# Mutating a nanobody against a DUF5655 domain-containing protein

Target, an archaeal DUF5655 domain-containing protein: MKNPGHLFLWARLAEIVRDGSAGLPVTVDEPGDLRIETGAGRPFASVRIQLHHVGVYLLPLYYYPYILPSSLESKKSGAATLRFTNEEDAMIGELGTLIERCLSTIGNY

Starting nanobody, numbered sequentially along the chain: QLQLVESGGGLVQAGGSMRLSCAASRNFKISEGGWHRQAPGKQRELVAKILLGFTEYADSVKGRFTISRDNTKNTVYLQMNSLKVEDTAVYYCAASTLYSNDWYWGQGTQVTVSS

The two are predicted to dock like this:
């Protein structure tokens, strides 16, 4: 694990993503690394500890960038990843809305 | 609204053990649970926290205190062993829910360790 000091931040983000993605296959589920695919076997989401942050990768966000809530714009890194550094970040709860929007897209690709 | 009910405090001699319990309202799913304490004249400090089975402890209690949870009872526990007079404080249960950044607090329970 690259940064065990982020384990609680990771766990909170992973819990939100897992809850919002209920019914989708979980392909990796270990401390610091959660990966979820669509039923068709394509990537959907991952939550992974990195050296200086926890990254939330969402493939639907790459294809449909307009689904990102404005409250999360400051967290975006690249086309499909959100970065978090603080488990008390007020915007973490907004991730649930984004996951719901991501789910609505999986029939389109 | 999430409600937390603490139990288990009281008077204990130094070297003894005590178990605190914190039951949450049955209709709420706890995400993170924790115990904090406040001694007279001091700031409230984190004692232990637990999320998804991962635990973290204050240095002063490591090896003596154990936090655990029972998801079927929606309850968080603090097992306190090898108690010292310095552990005397009001102990507060704290918990958060999945999508809220708000922390909910119990009313507190007094733990008094006598020599």
């Amino acid at each position: 694990m690259k940064n065990p000091g982020h384990l609680f931040l990771w766990a909170r983000l992973a819990e939100i993503v897992r809850d919002g993605s209920a019914g989708l296959p979980v392909t990796v589920d270990e401390p610091g690394d959660l990966r979820i695919e669509t039923g068709a076997g394509r990537p959907f989401a991952s939550v992974r500890i990195q050296l200086h942050h926890v990254g939330v990768y969402l493939l639907p966000l790459y294809y449909y960038p307009y689904i990102l809530p404005s409250s999360l714009e400051s967290k975006k890194s690249g086309a499909a990843t959100l970065r978090f550094t603080n488990e008390e970040d007020a915007m973490i709860g907004e991730l649930g809305t984004l996951i719901e929007r991501c789910l609505s897209t999986i029939g389109n690709y | 609204q999430l409600q937390l009910v603490e139990s288990g405090g009281g008077l204990v001699q130094a070297g003894g053990s005590m178990r605190l319990s914190c039951a949450a309202s049955r209709n709420f799913k706890i995400s993170e649970g924790g115990w904090h304490r406040q001694a007279p004249g001091k700031q409230r400090e984190l004692v232990a926290k637990i999320l998804l089975g991962f635990t973290e402890y204050a240095d002063s209690v490591k090896g003596r205190f154990t936090i655990s949870r029972d998801n079927t009872k929606n309850t968080v526990y603090l097992q306190m062993n090898s108690l010292k007079v310095e552990d005397t404080a009001v102990y507060y249960c704290a918990a958060s829910t999945l999508y809220s950044n708000d922390w909910y607090w119990g009313q507190g329970t007094q733990v008094t360790v006598s020599s």

All structures and binding effects here were computed rather than measured, so read them as predictions.

## Candidate 1: S31M and Y99F

In the starting nanobody, which served as the first template, S31 in CDR1 hydrogen-bonded to target E15. Y99 in CDR3 lay against target I16 and G96 and hydrogen-bonded to D19. In the S31M/Y99F variant, the predicted interaction was greatly weakened.

No reliable binding geometry emerged, and the template stayed. Both mutations removed hydrogen-bonding hydroxyls, which may have mattered, but their effects could not be separated.

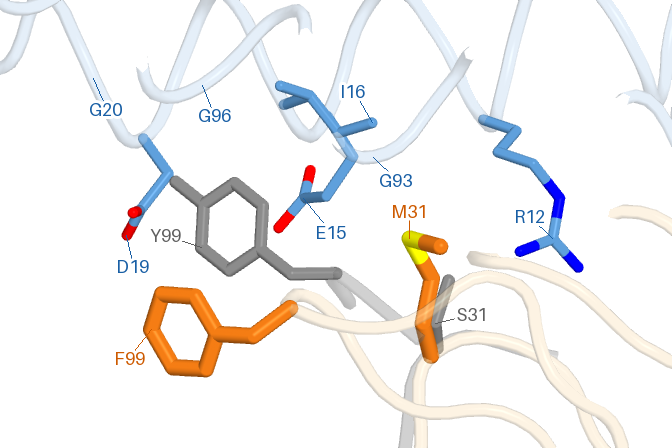
Y99F and S31M near target E15, I16, D19 and G96, with old side chains gray, new ones orange and target residues blue. Each close-up shows one of several predicted models, with close polar atoms joined by dashes; a bond that most other predictions lack is treated as absent in the text.

## Candidate 2: L52R, E56Y and N101S

In CDR2, L52 touched target A11 and E15, and E56 touched target F8. N101 in CDR3 hydrogen-bonded to target R12 and the backbone of D89 and A90. With all three mutations, modelled binding was stronger than in the template, and this candidate replaced it.

R52 sat near the like-charged target R18, Y56 rested on target F8, and S101 kept contact with target D89 and A90. Tyrosine plausibly suited a phenylalanine neighbour better than glutamate had, although E56Y was never tested alone.

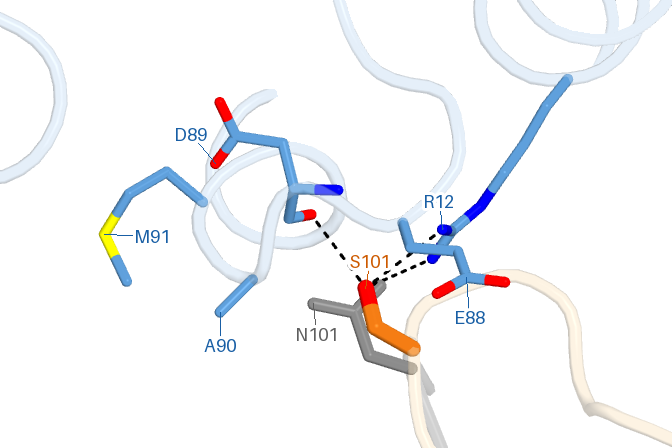
N101S beside target R12, D89 and A90.

## Candidate 3: R52W and L98N

Binder R52 lay close to target R18, while L98 in CDR3 nestled against target E15, I16 and D19. Compared with the template, the binder carrying R52W and L98N showed a large loss of predicted affinity.

It could not be placed with confidence and was dropped. Polar asparagine may have been a poor partner for target I16, or tryptophan may have been too bulky.

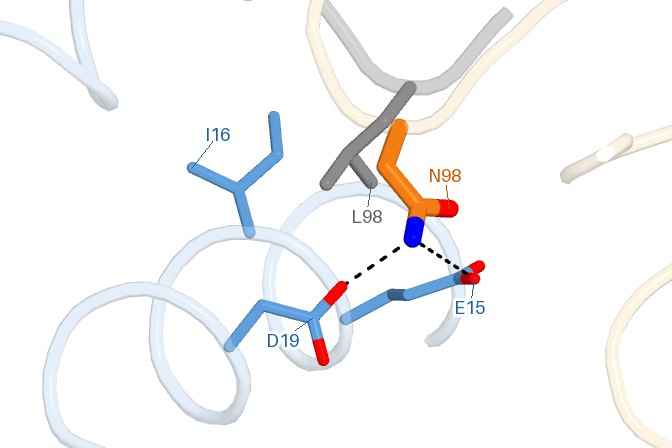
L98N beside target E15, I16 and D19.

## Candidate 4: L51A

L51 in CDR2 sat against F8, A11 and R12 on a target helix. The modelled grip of the L51A variant loosened sharply, so leucine stayed.

There was no dependable complex to inspect, but this mutation came alone. Alanine was probably too short to cover the helix surface that leucine had buried.

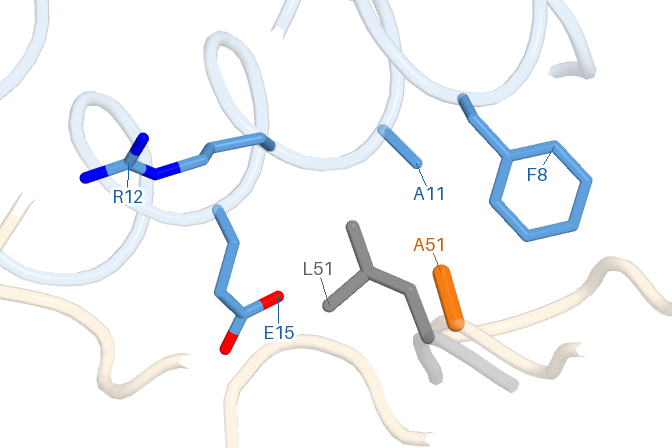
L51A facing target F8, A11, R12 and E15.

## Candidate 5: K49S

K49 in CDR2 leaned on target F8 and formed a salt bridge with target E87. Judged against the template, K49S conferred much poorer predicted binding and was discarded.

The variant found no convincing position on the target. Lysine offers a hydrocarbon stem for packing and a charged tip for pairing, and serine likely replaced neither.

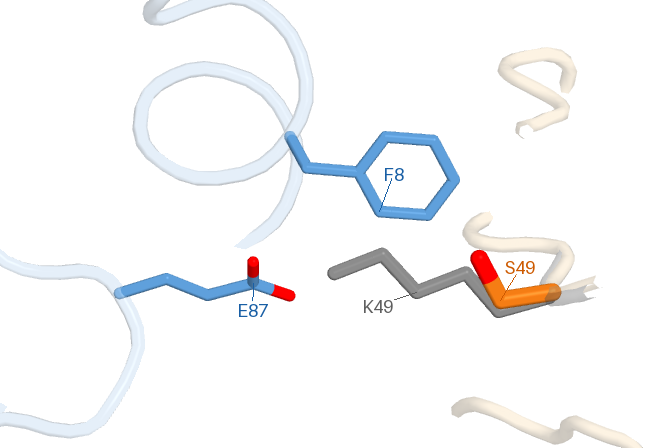
K49S laid onto the earlier design's pose, with target F8 and E87.

## Candidate 6: L51V, F54R and Y99F

Binder L51 touched target F8, A11 and R12, and F54 in CDR2 covered target L7, F8, W10, A11 and P31. Binder Y99 met target I16, G96 and D19. In the triple variant, the computed interaction was severely weakened, and the template stood.

The binding geometry was uncertain. Putting arginine on a hydrophobic patch was an obvious suspect, though the shorter valine or the missing hydroxyl could also have contributed.

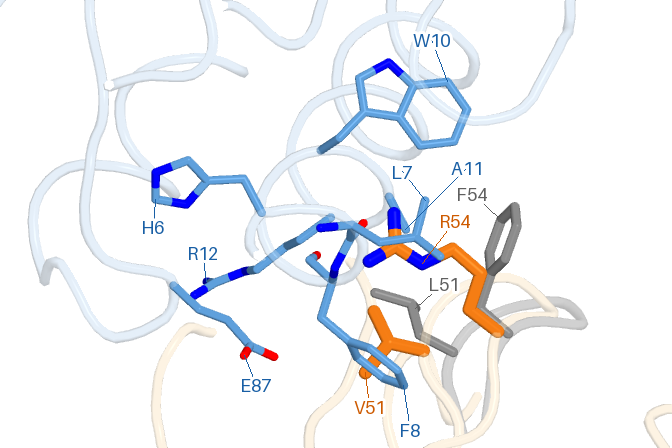
F54R and L51V laid onto the earlier design's pose, with target L7, F8, W10, A11 and R12.

## Candidate 7: E32D, R52Y and S101A

E32 in CDR1 touched target F8 and lay near the similarly acidic E87. Binder R52 neighboured target R18, and binder S101 hydrogen-bonded to the backbone of target D89. In this variant, predicted binding was far weaker than in the template, and nothing was kept.

No trustworthy arrangement appeared. Shorter reach at 32, lost charge at 52 and a lost hydroxyl at 101 were all possible causes.

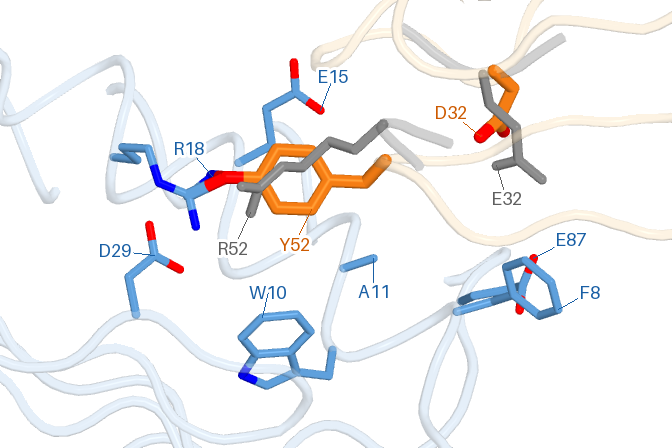
R52Y and E32D with target F8, E15, R18 and E87.

## Candidate 8: I50M, R52Y and S101Y

I50 in CDR2 only grazed target F8. Binder R52 sat near target R18, and binder S101 met target D89 and A90. Relative to the template, the binder carrying these mutations showed a steep fall in expected affinity and was set aside.

Its contacts could not be read reliably. Each candidate with an aromatic residue at 52 had fared badly, but each carried other mutations too, so the blame remained open.

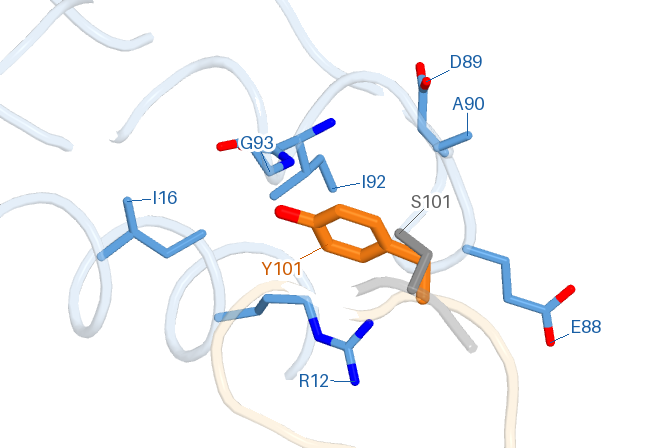
S101Y near target R12, D89, A90 and I92.

## Candidate 9: F54Y

Binder F54 covered the patch formed by target L7, F8, W10, A11 and P31. The predicted grip of the F54Y variant neither tightened nor loosened appreciably, and the template kept phenylalanine.

Y54 touched the same residues. The ring apparently did the work, while the added hydroxyl was tolerated without clear benefit.

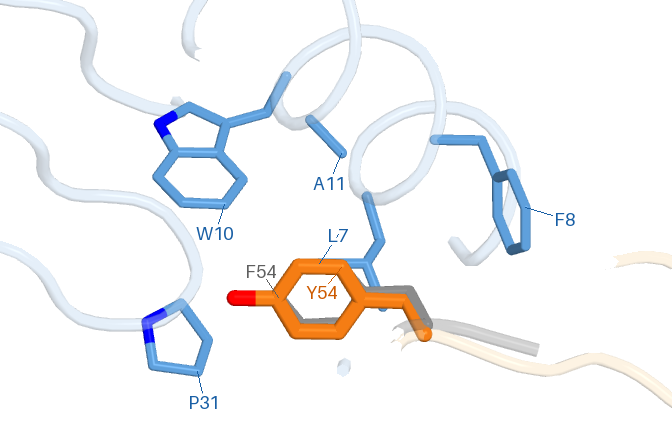
F54Y against target L7, F8, W10, A11 and P31.

## Candidate 10: S100Y and S101N

In CDR3, S100 made a backbone hydrogen bond with target R12, while S101 bonded to the backbone of target D89 and touched A90. Judged against the template, S100Y with S101N conferred improved binding in the model, and both were carried forward.

Y100 hydrogen-bonded to the backbone of target R12 and lay across R12, I16 and I92. The restored N101 merely brushed target A90. Elsewhere, binder E32 and R52 gained salt bridges to target R12 and E15 respectively, and E32 was no longer close to target E87.

In exchange, binder K49 came near the like-charged target R12, binder S31 lost its bond to target E15, and binder F54 lost contact with target F8. The ring's added packing and the new charge pairs probably outweighed these costs, though neither mutation was isolated.

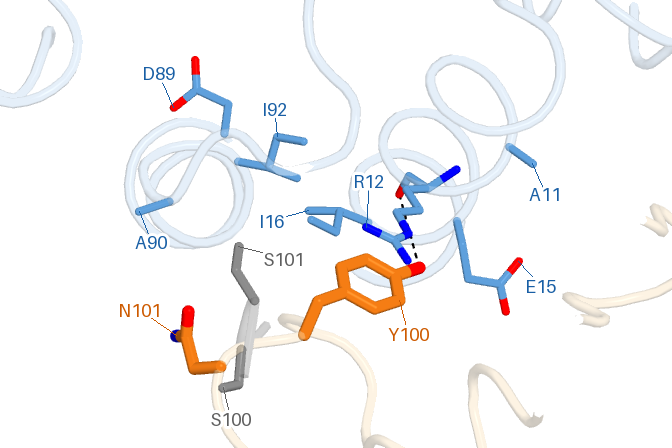
S100Y and S101N with target R12, I16, D89, A90 and I92.

## Candidate 11: Y100F and D102N

Binder Y100 contacted target R12, I16 and I92, whereas D102, also in CDR3, had no lasting contact. In the Y100F/D102N variant, the predicted interaction was strengthened, making it the new template.

F100 rested on target R12, E15 and I16 without the hydrogen bond, and N102 still had no steady partner. Binder R52 traded packing against target R18 for a salt bridge with target D29. The hydroxyl at 100 thus seemed dispensable, although removing the charge at 102 might also have explained the gain.

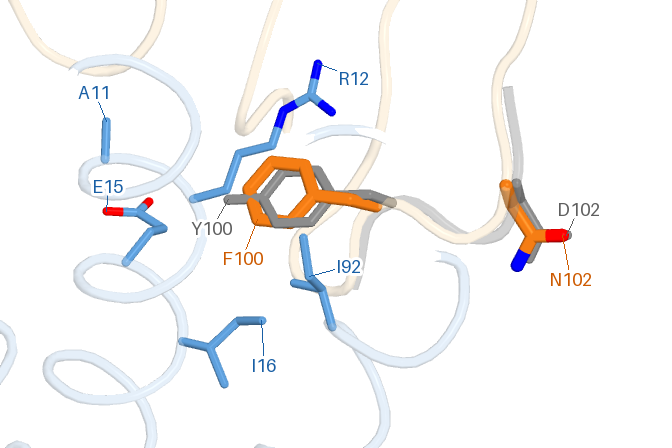
Y100F and D102N with target R12, E15, I16 and I92.

## Candidate 12: L51A

In the updated template, binder L51 touched target E15 as well as F8, A11 and R12. In the L51A variant, computed binding was far weaker than in the template, so leucine was retained.

Once again no credible complex formed. The CDR3 changes evidently could not make up for the packing that leucine supplied.

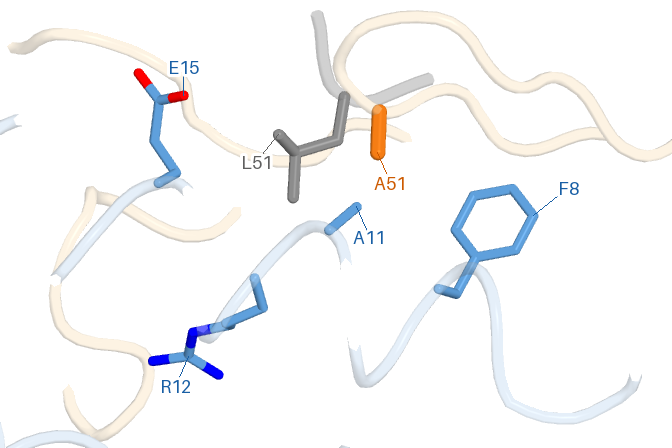
L51A beside target F8, A11, R12 and E15.

## Candidate 13: G33M

G33 in CDR1 made no consistent contact with the target. Compared with the template, the binder carrying G33M showed a loss of predicted affinity and was not kept.

M33 did not engage the target either, but the salt bridges from binder E32 to target R12 and from binder R52 to target E15 disappeared. E32 again lay near target E87, while binder S31 picked up contacts with target R12 and E15. The added bulk may have nudged the loops into poorer charge pairing.

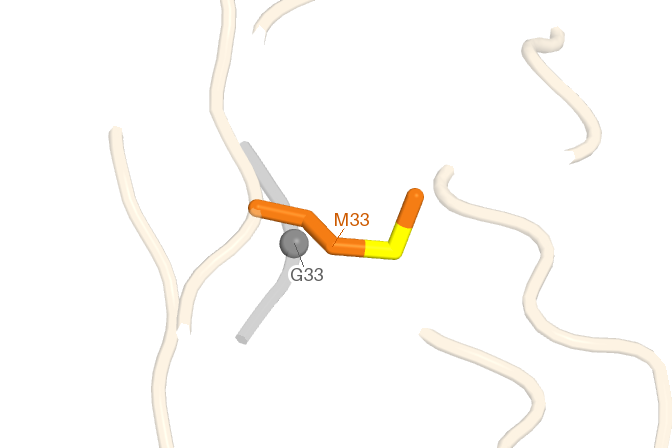
G33M, with no target residue close enough to be drawn.

## Candidate 14: K49W

Binder K49 lay against target F8 and paired with E87, despite the nearby positive charge of target R12. The modelled grip of the K49W variant loosened drastically, and lysine stayed.

No well-defined placement resulted. Since both small serine and large tryptophan fared badly here, the lost salt bridge was the simplest shared explanation.

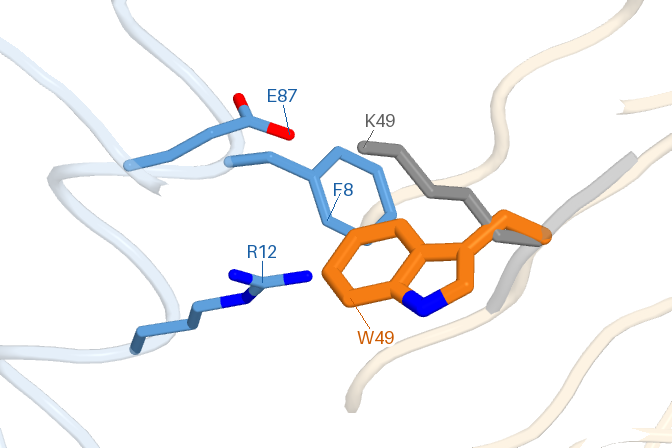
K49W laid onto the earlier design's pose, with target F8, R12 and E87.

## Candidate 15: G53E

G53 in CDR2 had no regular partner on the target. Judged against the template, G53E conferred better predicted binding and was adopted.

E53 made no stable target contact itself. Next to it, binder R52 regained packing against target R18 and gave up target D29, while binder F54 gained packing against target A11. Glutamate may have altered the loop's shape or offset nearby positive charge, but the contacts did not clearly explain the gain.

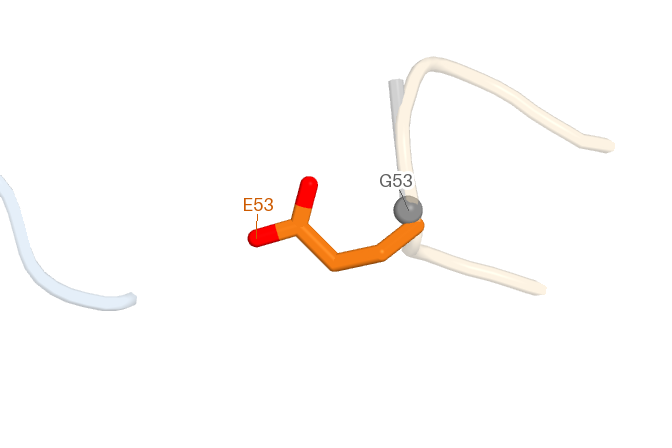
G53E, with no target residue near enough to appear.

## Candidate 16: F54R

Binder F54 rested on target L7, F8, W10, A11 and P31 in this template. In the F54R variant, the expected interaction was greatly weakened, and the mutation was rejected.

The model gave no firm binding geometry. With tyrosine tolerated and arginine now tested alone, this hydrophobic patch appeared to prefer a neutral ring to a charged side chain.

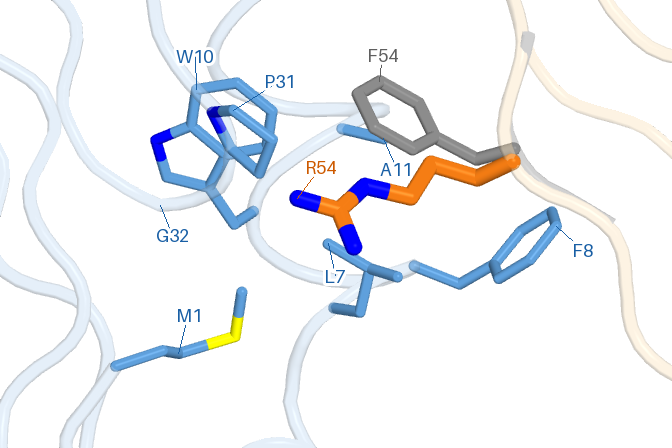
F54R laid onto the earlier design's pose, with target L7, F8, W10, A11 and P31.

## Candidate 17: F100S and W103L

In CDR3, F100 touched target R12, E15 and I16, and W103 also leaned on target R12. In the F100S/W103L variant, predicted binding was far weaker than in the template, which remained in place.

S100 made only a backbone hydrogen bond with target R12, and L103 had no persistent contact. Binder E32 lost its packing against target F8 and its salt bridge to R12. New hydrogen bonds from binder S31 and T97 did not compensate. Removing both rings probably dismantled the packing around target R12, though their individual shares were unknown.

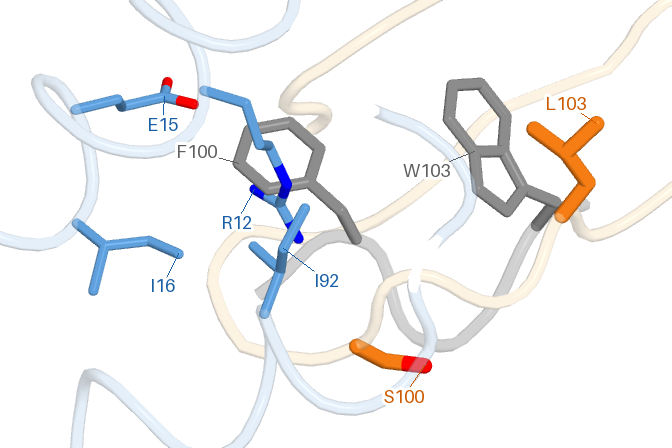
F100S and W103L with target R12, E15, I16 and I92.

## The resulting design and what the predictions favored

Candidate 15 was the best overall, with far better predicted binding than the starting nanobody and a confidently modelled interface. It carried L52R, G53E, E56Y, S100F and D102N, with position 101 back at asparagine.

Its sequence: QLQLVESGGGLVQAGGSMRLSCAASRNFKISEGGWHRQAPGKQRELVAKILREFTYYADSVKGRFTISRDNTKNTVYLQMNSLKVEDTAVYYCAASTLYFNNWYWGQGTQVTVSS

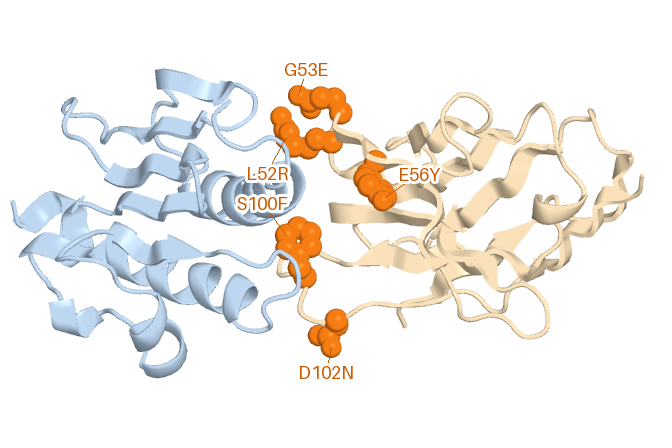
The whole final complex, with the target pale blue, the binder pale orange and side chains that differ from the start as orange spheres.

The predictions favored a binder that covered the target's helical face from L7 to D19 with sizeable hydrophobic side chains. The clearest cases were leucine at binder position 51 and phenylalanine or tyrosine at 54. Combined mutations also supported an aromatic ring at 100, together with binder W103, around target R12. Binder Y56 on target F8, and binder L98 and Y99 around target I16, completed the surface, though none was tested alone.

Around that packing, the models favored complementary charges: binder K49 with target E87 above all and, on less direct evidence, binder E32 with target R12 and binder R52 with target E15. Glutamate at binder position 53 helped without steady contact.

On the binder, the changes to avoid were shrinking L51 to alanine, putting arginine at 54, replacing K49 with a neutral residue, adding bulk at G33 and stripping the rings from 100 and 103 together.